Researcher: The target is a ChsH2 rubredoxin-like zinc ribbon domain-containing protein from Nitrosopumilaceae, possibly just one domain of it. The site is mostly strands, with adjoining loops and a little helix. The binder is a nanobody, numbered sequentially rather than by an antibody scheme.

Target: MNFESELKKGIFMISECTHCNETVWPPSEYCNRCFKEVSWGKSPSEGKIMEFSRQNKNYFCLVEIKKGVRIIGSISSGTPNIGQNIRLDRCGIKDGNYFFEMSLI

Starting binder: QVQLAESGGGLVQPGGSLRLSCSASGGTPGLIFMGWYRQAPGKQRELVASILMFDPDNTNYADSVKGRFTISRDNVEKRVYLEMNNLKPEDTAVYYCNAWSVFGKYWGQGTQVTVSS

Folding the sequences together gives this model.
């Protein structure tokens, strides 16, 4: 079980070190601090916008899901604001690229 | 981790041209868009141009460079280019490659562009 295989199924998994219990981000099979194996758990479904960028008609948001875990994904509608909450709607791999889709709450 | 490497900067006379290149390595399946920022001495870093890696027609330009600069990309090589034409002294700056990926934002080390007689 690894990050990419679960992401292909639409499942966002977060890794934690089995030794020190620290979140390992970006995802990895081994802790970069302890060099021990990680355990995998499903990500929380909500997060907070830390910043965003507009690319023409598209908004991409940098979102903190939990301490130490930040992702960037697109929003489906509306105009984002810093500090606003989001829900993670979908994730996966399309044409070899990872994606996260989220909505404003 | 995504690593970005710029090349192509240099000294050029007003009216001249340069082509900047930036290659991305590591963690590249997560790339969303790449682009170029620039920072002149005493000024804030500003966006120059950006391009979606999965839709190369989706580009964005600063007003000051529209019609003179062109961003393009090679998604297979994970590389972006900035063709700069009709360069002006106000284009003098350190140009930084930037990438937004699903794992975060990344910056290159910068390449100097100097437009001077």
């Amino acid at each position: 079980m690894n990050f990419e295989s679960e992401l292909k199924k639409g499942i966002f998994m977060i890794s934690e070190c089995t030794h020190c219990n620290e979140t390992v981000w970006p995802p990895s099979e081994y802790c970069n601090r302890c060099f021990k194996e990680v355990s995998w758990g499903k990500s929380p479904s909500e997060g907070k916008i830390m910043e965003f960028s507009r690319q023409n008609k598209n908004y991409f948001c940098l979102v903190e899901i939990k301490k130490g875990v930040r992702i960037i994904g697109s929003i489906s509608s509306g105009t984002p604001n810093i500090g606003q909450n989001i829900r993670l709607d979908r994730c996966g791999i399309k044409d070899g690229n990872y994606f996260f889709e989220m909505s404003l709450i | 981790q995504v690593q970005l490497a710029e090349s192509g900067g240099g000294l050029v006379q007003p009216g001249g041209s340069l082509r900047l290149s930036c290659s991305a390595s590591g963690g590249t399946p997560g790339l969303i868009f790449m682009g170029w920022y620039r920072q002149a001495p005493g000024k804030q870093r500003e966006l120059v141009a950006s391009i979606l890696m999965f839709d190369p027609d989706n580009t964005n330009y600063a007003d000051s460079v529209k019609g003179r600069f062109t961003i393009s990309r090679d998604n297979v090589e994970k590389r972006v280019y900035l063709e700069m034409n009709n360069l002006k002294p106000e284009d003098t700056a350190v140009y930084y490659c930037n990438a937004w990926s699903v794992f975060g934002k990344y910056w290159g080390q910068g390449t100097q562009v100097t437009v001077s007689s």

Modeller: Every structure and outcome here is computed, and none is measured. In the starting model, the binder's CDR3 spans target residues from W25 to I72 and Y98. CDR1 meets the target's F60 and Y98, and CDR2 its Q55 and N56.

Researcher: The binder's S101, in CDR3, only grazes the target's I72. Would S101->D be a step backward?

Modeller: Yes, predicted binding worsens. Aspartate still only grazes I72. The binder's T28 gains contact with Y98, but P29 loses its backbone hydrogen bond there, Q1 leaves the target's P26, and W100 leaves its E51. The added charge may unsettle the neighbouring loops.

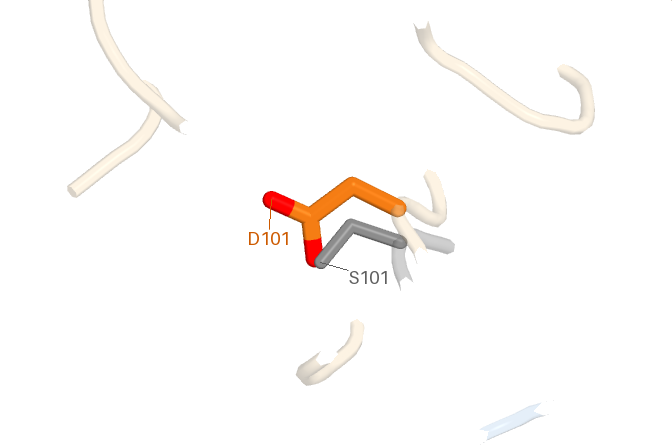
S101->D, with no target residue near enough to draw; close-ups show the old side chain in gray, the new in orange and target residues in blue. The close-ups each come from a single predicted structure, whose polar contacts are dashed; the discussion ignores those that don't recur across predictions.

Researcher: G30 in CDR1 brushes the target's Y98. Will the target be bound less tightly after G30->A?

Modeller: Yes, less tightly, by prediction. Alanine rests against Y98, so the contacts don't explain the loss. Perhaps the loop needs glycine's backbone freedom.

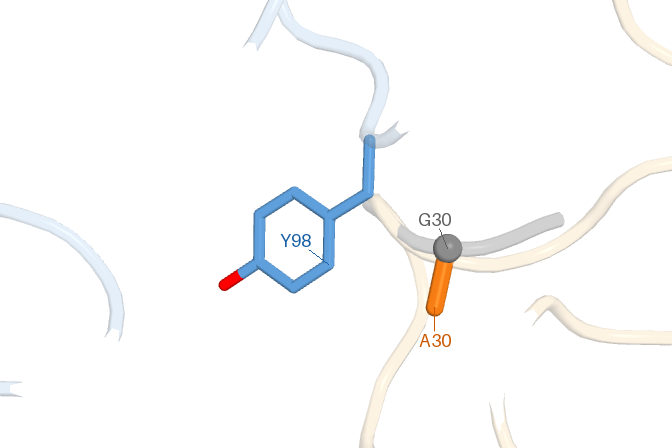
G30->A beside the target's Y98.

Researcher: F103 in CDR3 sits among the target's F3, W25, P26, P27 and Y98. Is the F103->Y variant a stronger binder?

Modeller: No, it's predicted to be far weaker, and it cannot be placed reliably. This largely nonpolar pocket may have neither room nor a hydrogen-bond partner for the added hydroxyl.

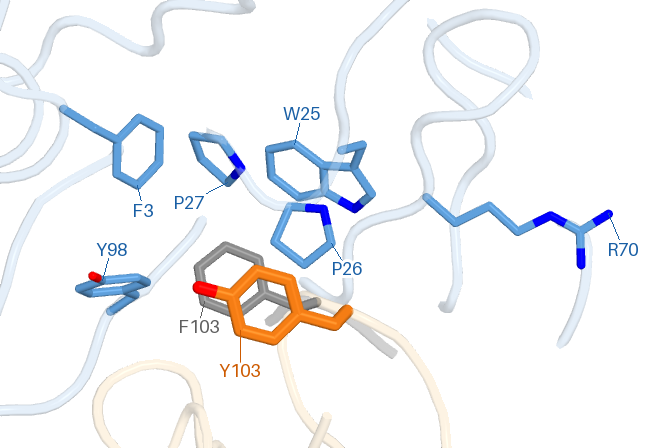
F103->Y with the target's F3, W25, P26, P27, R70 and Y98.

Researcher: P29 in CDR1 lies against the target's Y98, and their backbones share a hydrogen bond. If the binder carried P29->E, would binding get stronger?

Modeller: No, modelled binding would stay about the same, so the swap isn't kept. Glutamate preserves both contacts, which suggests that proline's ring is dispensable.

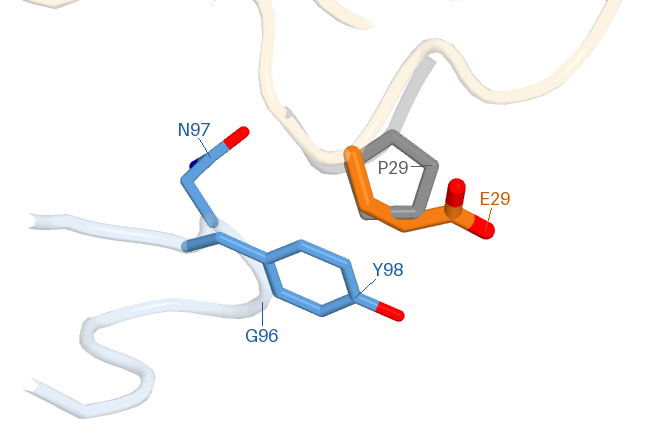
P29->E near the target's G96, N97 and Y98.

Researcher: L52 in CDR2 touches the target's Q55 and F60. Is L52->Y enhancing, neutral or detrimental for affinity?

Modeller: Detrimental, in the prediction. The binding geometry becomes uncertain, so I can only suggest that a rigid, polar-tipped ring suits this spot less well than leucine.

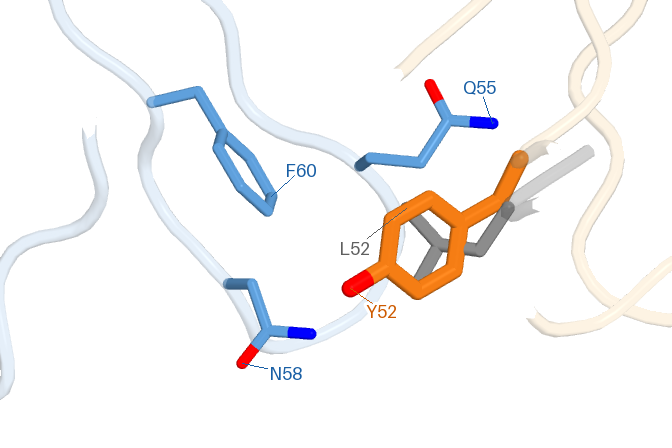
L52->Y with the target's Q55, N58 and F60.

Researcher: P29->I/F103->R changes the CDR1 contact with the target's Y98 and the ring in its W25 pocket. Would that be a step backward?

Modeller: Yes, predicted binding worsens greatly, with no dependable arrangement of the complex. Burying arginine's charge among nonpolar rings is probably costly, though this design cannot separate the swaps.

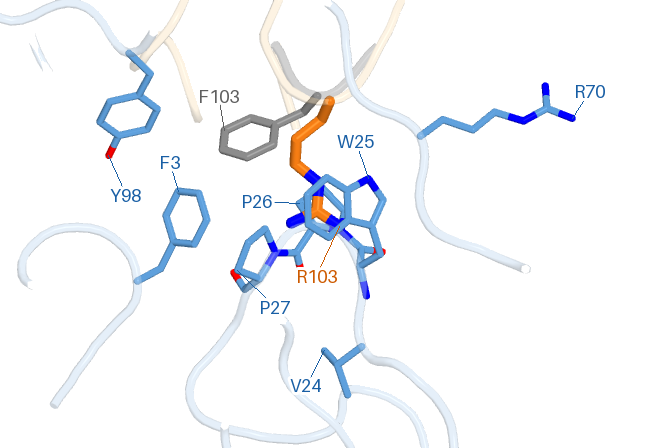
F103->R, laid onto the earlier design's pose, with the target's F3, W25, P26, P27, R70 and Y98.

Researcher: V102 in CDR3 forms a backbone hydrogen bond with the target's I72 and nestles against Y98 and F100. Will the target be bound less tightly after V102->M?

Modeller: Yes, much less tightly in the model, and the binder's position is unresolved. Valine is compact and favors an extended backbone. Longer methionine may crowd the aromatic rings and disturb the backbone pairing.

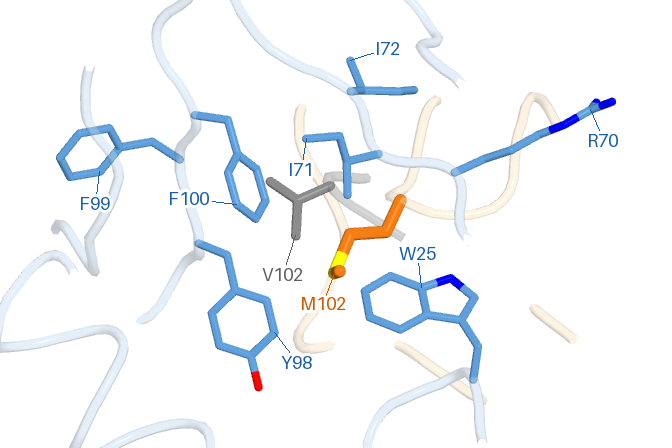
V102->M with the target's W25, I71, I72, Y98, F99 and F100.

Researcher: In CDR1, P29 contacts the target's Y98, while L31 hardly reaches N97. Is the P29->L/L31->H variant a stronger binder?

Modeller: No, it's expected to be weaker, and its placement is doubtful. Position 29 accepts glutamate, but that doesn't clear leucine, so either swap could be responsible.

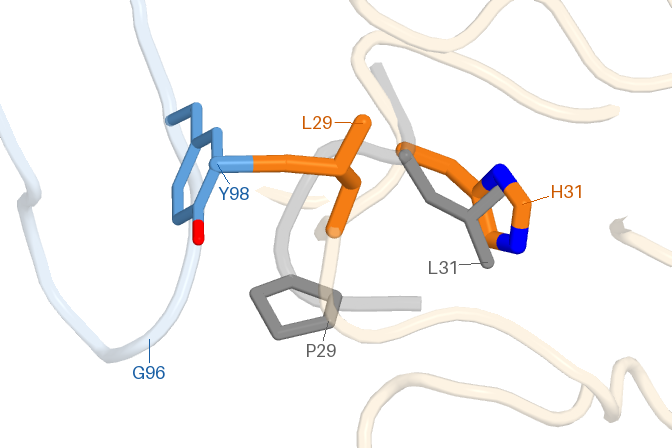
P29->L/L31->H near the target's G96 and Y98.

Researcher: I32 in CDR1 leans on the target's F60 and I72, and F103 occupies the W25 pocket. With I32->A/F103->L, would binding get stronger?

Modeller: No, it's predicted to weaken sharply, with no trustworthy structure. Both swaps shrink hydrophobic side chains and plausibly leave gaps, but their shares of the loss are unknown.

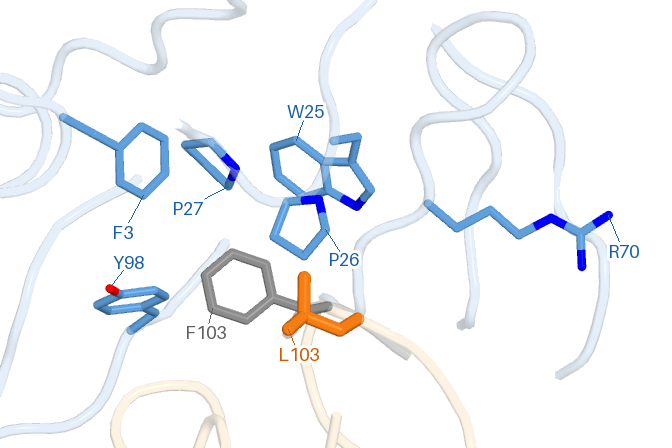
F103->L with the target's F3, W25, P26, P27, R70 and Y98.

Researcher: F103->A alone removes the ring from that same pocket. How would you classify its effect on affinity?

Modeller: Strongly detrimental, as computed, and no convincing complex emerges. A methyl group would leave the pocket mostly empty. Since tyrosine also does badly, the site seems to need a closely fitting nonpolar ring.

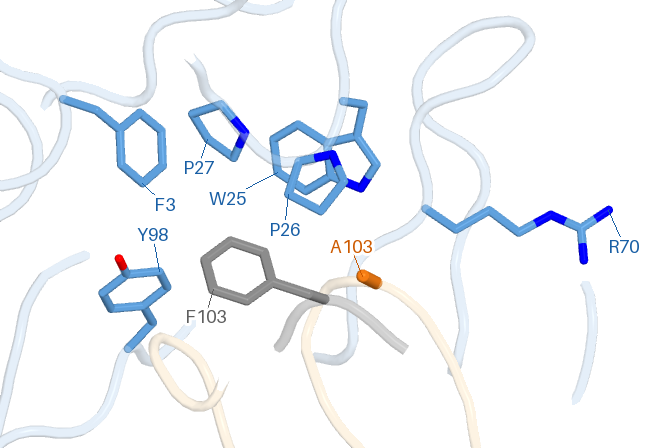
F103->A with the target's F3, W25, P26, P27, R70 and Y98.

Researcher: T59 in CDR2 skims the target's Q55 and N56, and V102 meets I72, Y98 and F100. Would T59->Y/V102->M be a step backward?

Modeller: Yes, a large one in predicted binding, and the docking is unreliable. V102->M does comparable harm alone, so we learn little about the tyrosine except that it offers no rescue.

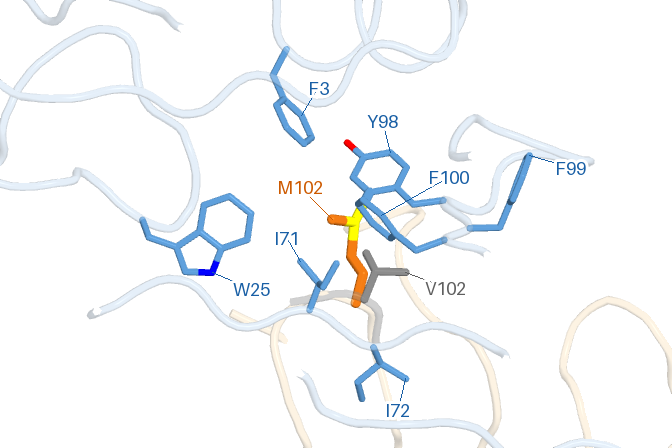
V102->M with the target's F3, W25, I71, I72, Y98, F99 and F100.

Researcher: V102->T keeps a branched shape against the target's I72, Y98 and F100. Will the target be bound less tightly?

Modeller: Yes, less tightly, according to the model. Threonine retains the backbone bond and both aromatic contacts, though the binder's W100 loses touch with the target's E51. A hydroxyl is probably less welcome here than a methyl. Taken with methionine, this suggests both shape and hydrophobicity matter.

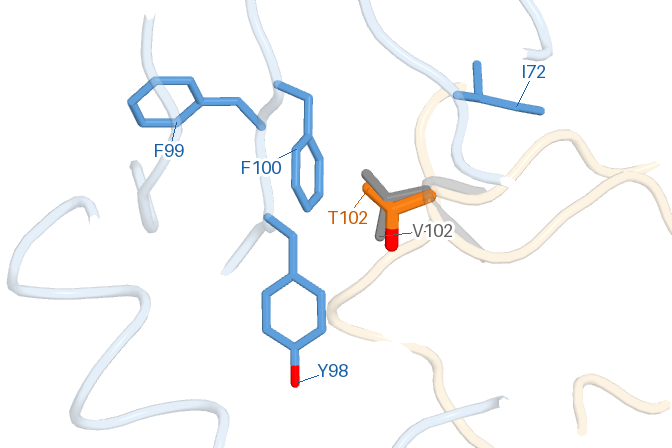
V102->T with the target's I72, Y98, F99 and F100.

Researcher: I51 in CDR2 has only marginal contact with the target's Q55, as S101 does with I72. Is the I51->S/S101->P variant a stronger binder?

Modeller: No, it's predicted to be much weaker, with no clear binding mode. Proline could distort the backbone beside V102, or serine could deprive the nanobody's own fold of hydrophobic support. Neither is isolated.

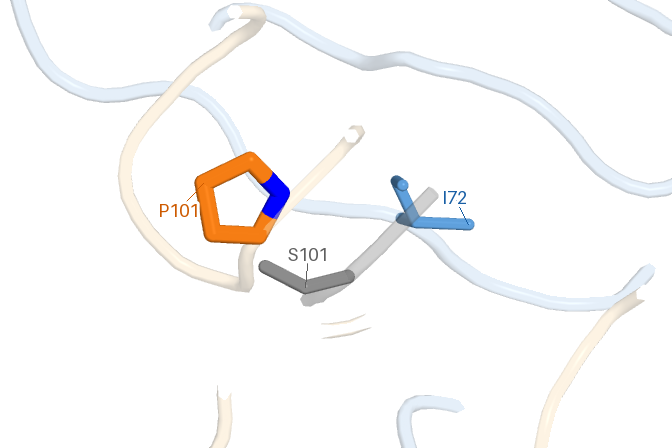
S101->P beside the target's I72.

Researcher: The starting binder is still the best design so far. Its I32 touches the target's F60 and I72, and S50 in CDR2 hydrogen-bonds to Q55 through both side chain and backbone. With I32->V/S50->R, would binding get stronger?

Modeller: Yes, predicted binding would get stronger, and both swaps carry forward. Arginine keeps the bonds to Q55 and adds others to the target's S53 and the backbone of R54. The binder's N58 gains a bond to Q55, while Q1 leaves P26. Valine keeps F60 but loses I72. Arginine's reach and multiple hydrogen-bond donors are a plausible explanation, though this design alone can't assign credit.

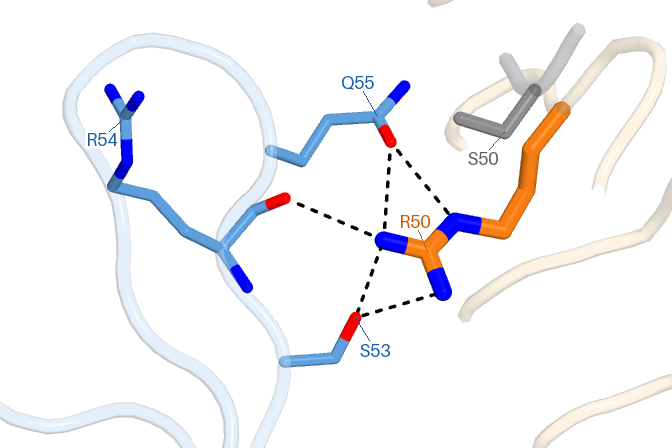
S50->R with the target's S53, R54 and Q55.

Researcher: R50 now bonds to the target's S53, R54 and Q55, and the binder's F54, also in CDR2, rests on F60. Is R50->D/F54->Y enhancing, neutral or detrimental?

Modeller: Detrimental to computed affinity, so neither swap stays. Aspartate retains only a bond to Q55, tyrosine scarcely meets F60, and the binder's N58 loses both its bonds to Q55. A short acceptor probably can't replace a long donor, but either swap may contribute.

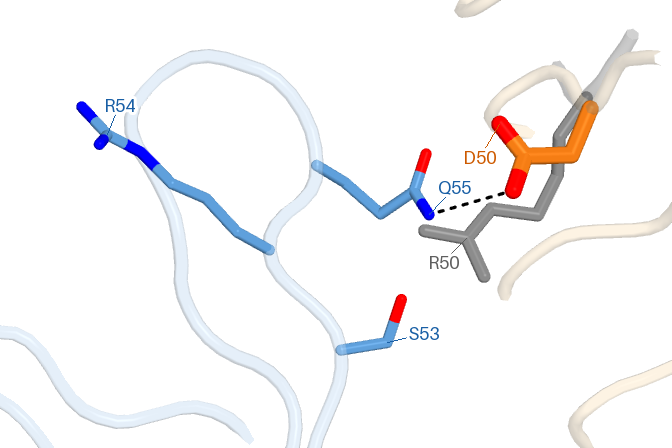
R50->D with the target's S53, R54 and Q55.

Researcher: In the best design so far, L52 contacts the target's F60. Would L52->Y be a step backward in this setting?

Modeller: Yes, modelled binding worsens here too. Tyrosine still lies against F60, and the binder's F54 gains contact with the target's N97, so the contacts don't account for it. Leucine seems the better fit in both backgrounds.

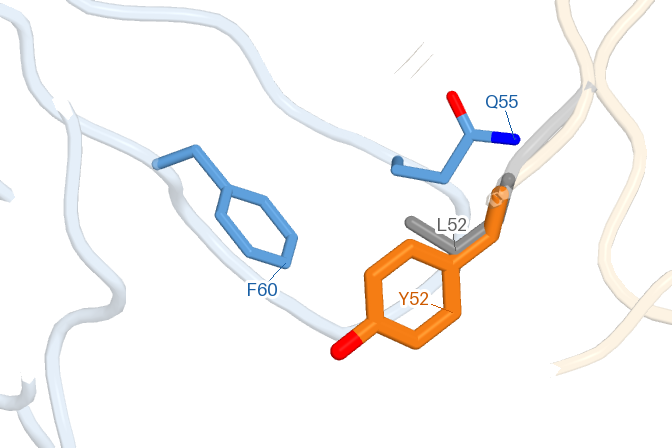
L52->Y with the target's Q55 and F60.

Researcher: T59 remains at the fringe of the target's Q55 and N56. Will the target be bound less tightly after T59->R?

Modeller: No, about equally tightly by prediction, and threonine stays. Arginine is just as peripheral, and the binder's W100 loses contact with the target's F52. Extra donors seem to offer little without partners to engage.

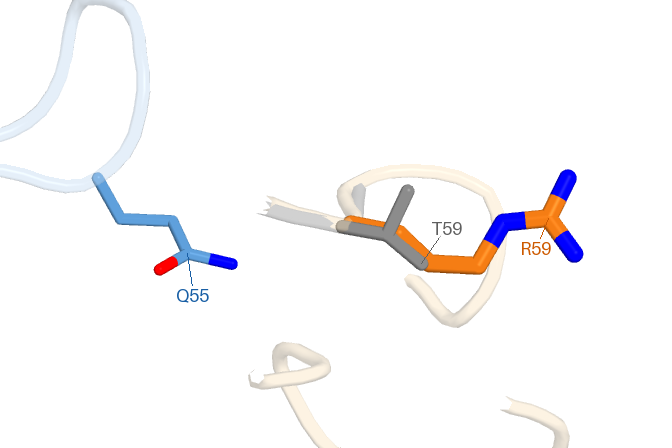
T59->R beside the target's Q55.

Researcher: V32 touches the target's F60. Is the V32->I variant, which restores the starting residue, a stronger binder?

Modeller: Yes, it's predicted to be stronger, and becomes the best design so far. Isoleucine's extra carbon regains I72 while keeping F60, probably filling the space better. S50->R is now the only change from the start, so the earlier gain can be credited to arginine.

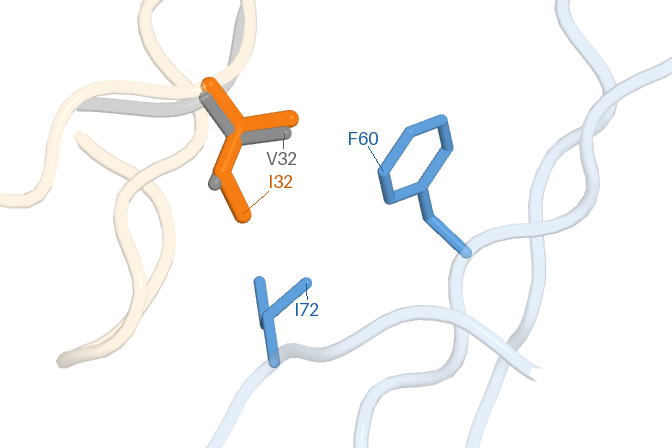
V32->I with the target's F60 and I72.

Researcher: F33 in CDR1 now lies against the target's Q55 and F60. If the binder carried F33->L, would binding get stronger?

Modeller: Yes, it's expected to get stronger, and the swap is kept. Leucine touches the same two residues, so the contacts give no clear reason. A smaller, more flexible side chain may settle more easily here.

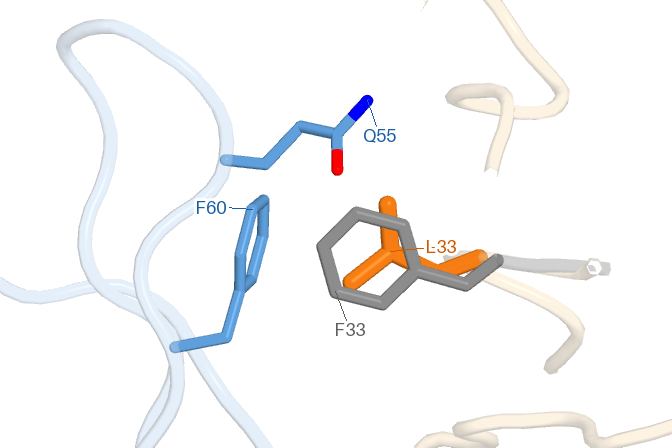
F33->L with the target's Q55 and F60.

Researcher: Which design is best overall?

Modeller: The starting binder with F33->L/S50->R. It's predicted to bind far better than the start, and its interface is modelled with confidence.

Final binder: QVQLAESGGGLVQPGGSLRLSCSASGGTPGLILMGWYRQAPGKQRELVARILMFDPDNTNYADSVKGRFTISRDNVEKRVYLEMNNLKPEDTAVYYCNAWSVFGKYWGQGTQVTVSS

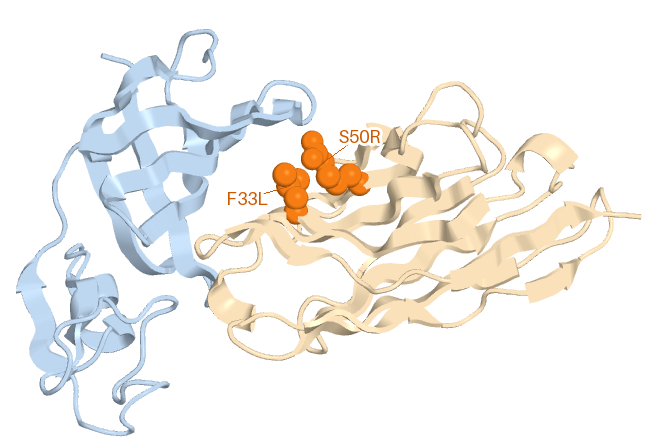
The whole final complex, with the target in pale blue, the binder in pale orange and the side chains that differ from the start as orange spheres.

Researcher: What does this target want from a binder?

Modeller: The predictions favor close-fitting hydrophobic side chains beside a network of hydrogen bonds. In CDR3, that means phenylalanine at 103 for the pocket around the target's W25, and compact, nonpolar valine at 102, its backbone paired with I72. The binder's W100 covers the target's E51 to S53, F60 and I72, and K105 forms a salt bridge with E51, though neither binder position is varied here.

Around the target's F60, the predictions favor isoleucine at 32 and leucine at 33 and 52. The target's S53 to Q55 stretch suits a long donor, arginine at 50, while the binder's N58 and T59 add hydrogen bonds around N56.

They favor avoiding a hydroxyl or a cavity at 103, extra length or polarity at 102, and tyrosine at 52. Even lightly touching positions deserve care, since alanine at 30 and aspartate at 101 both lower predicted binding, whereas glutamate at 29 and arginine at 59 make little difference.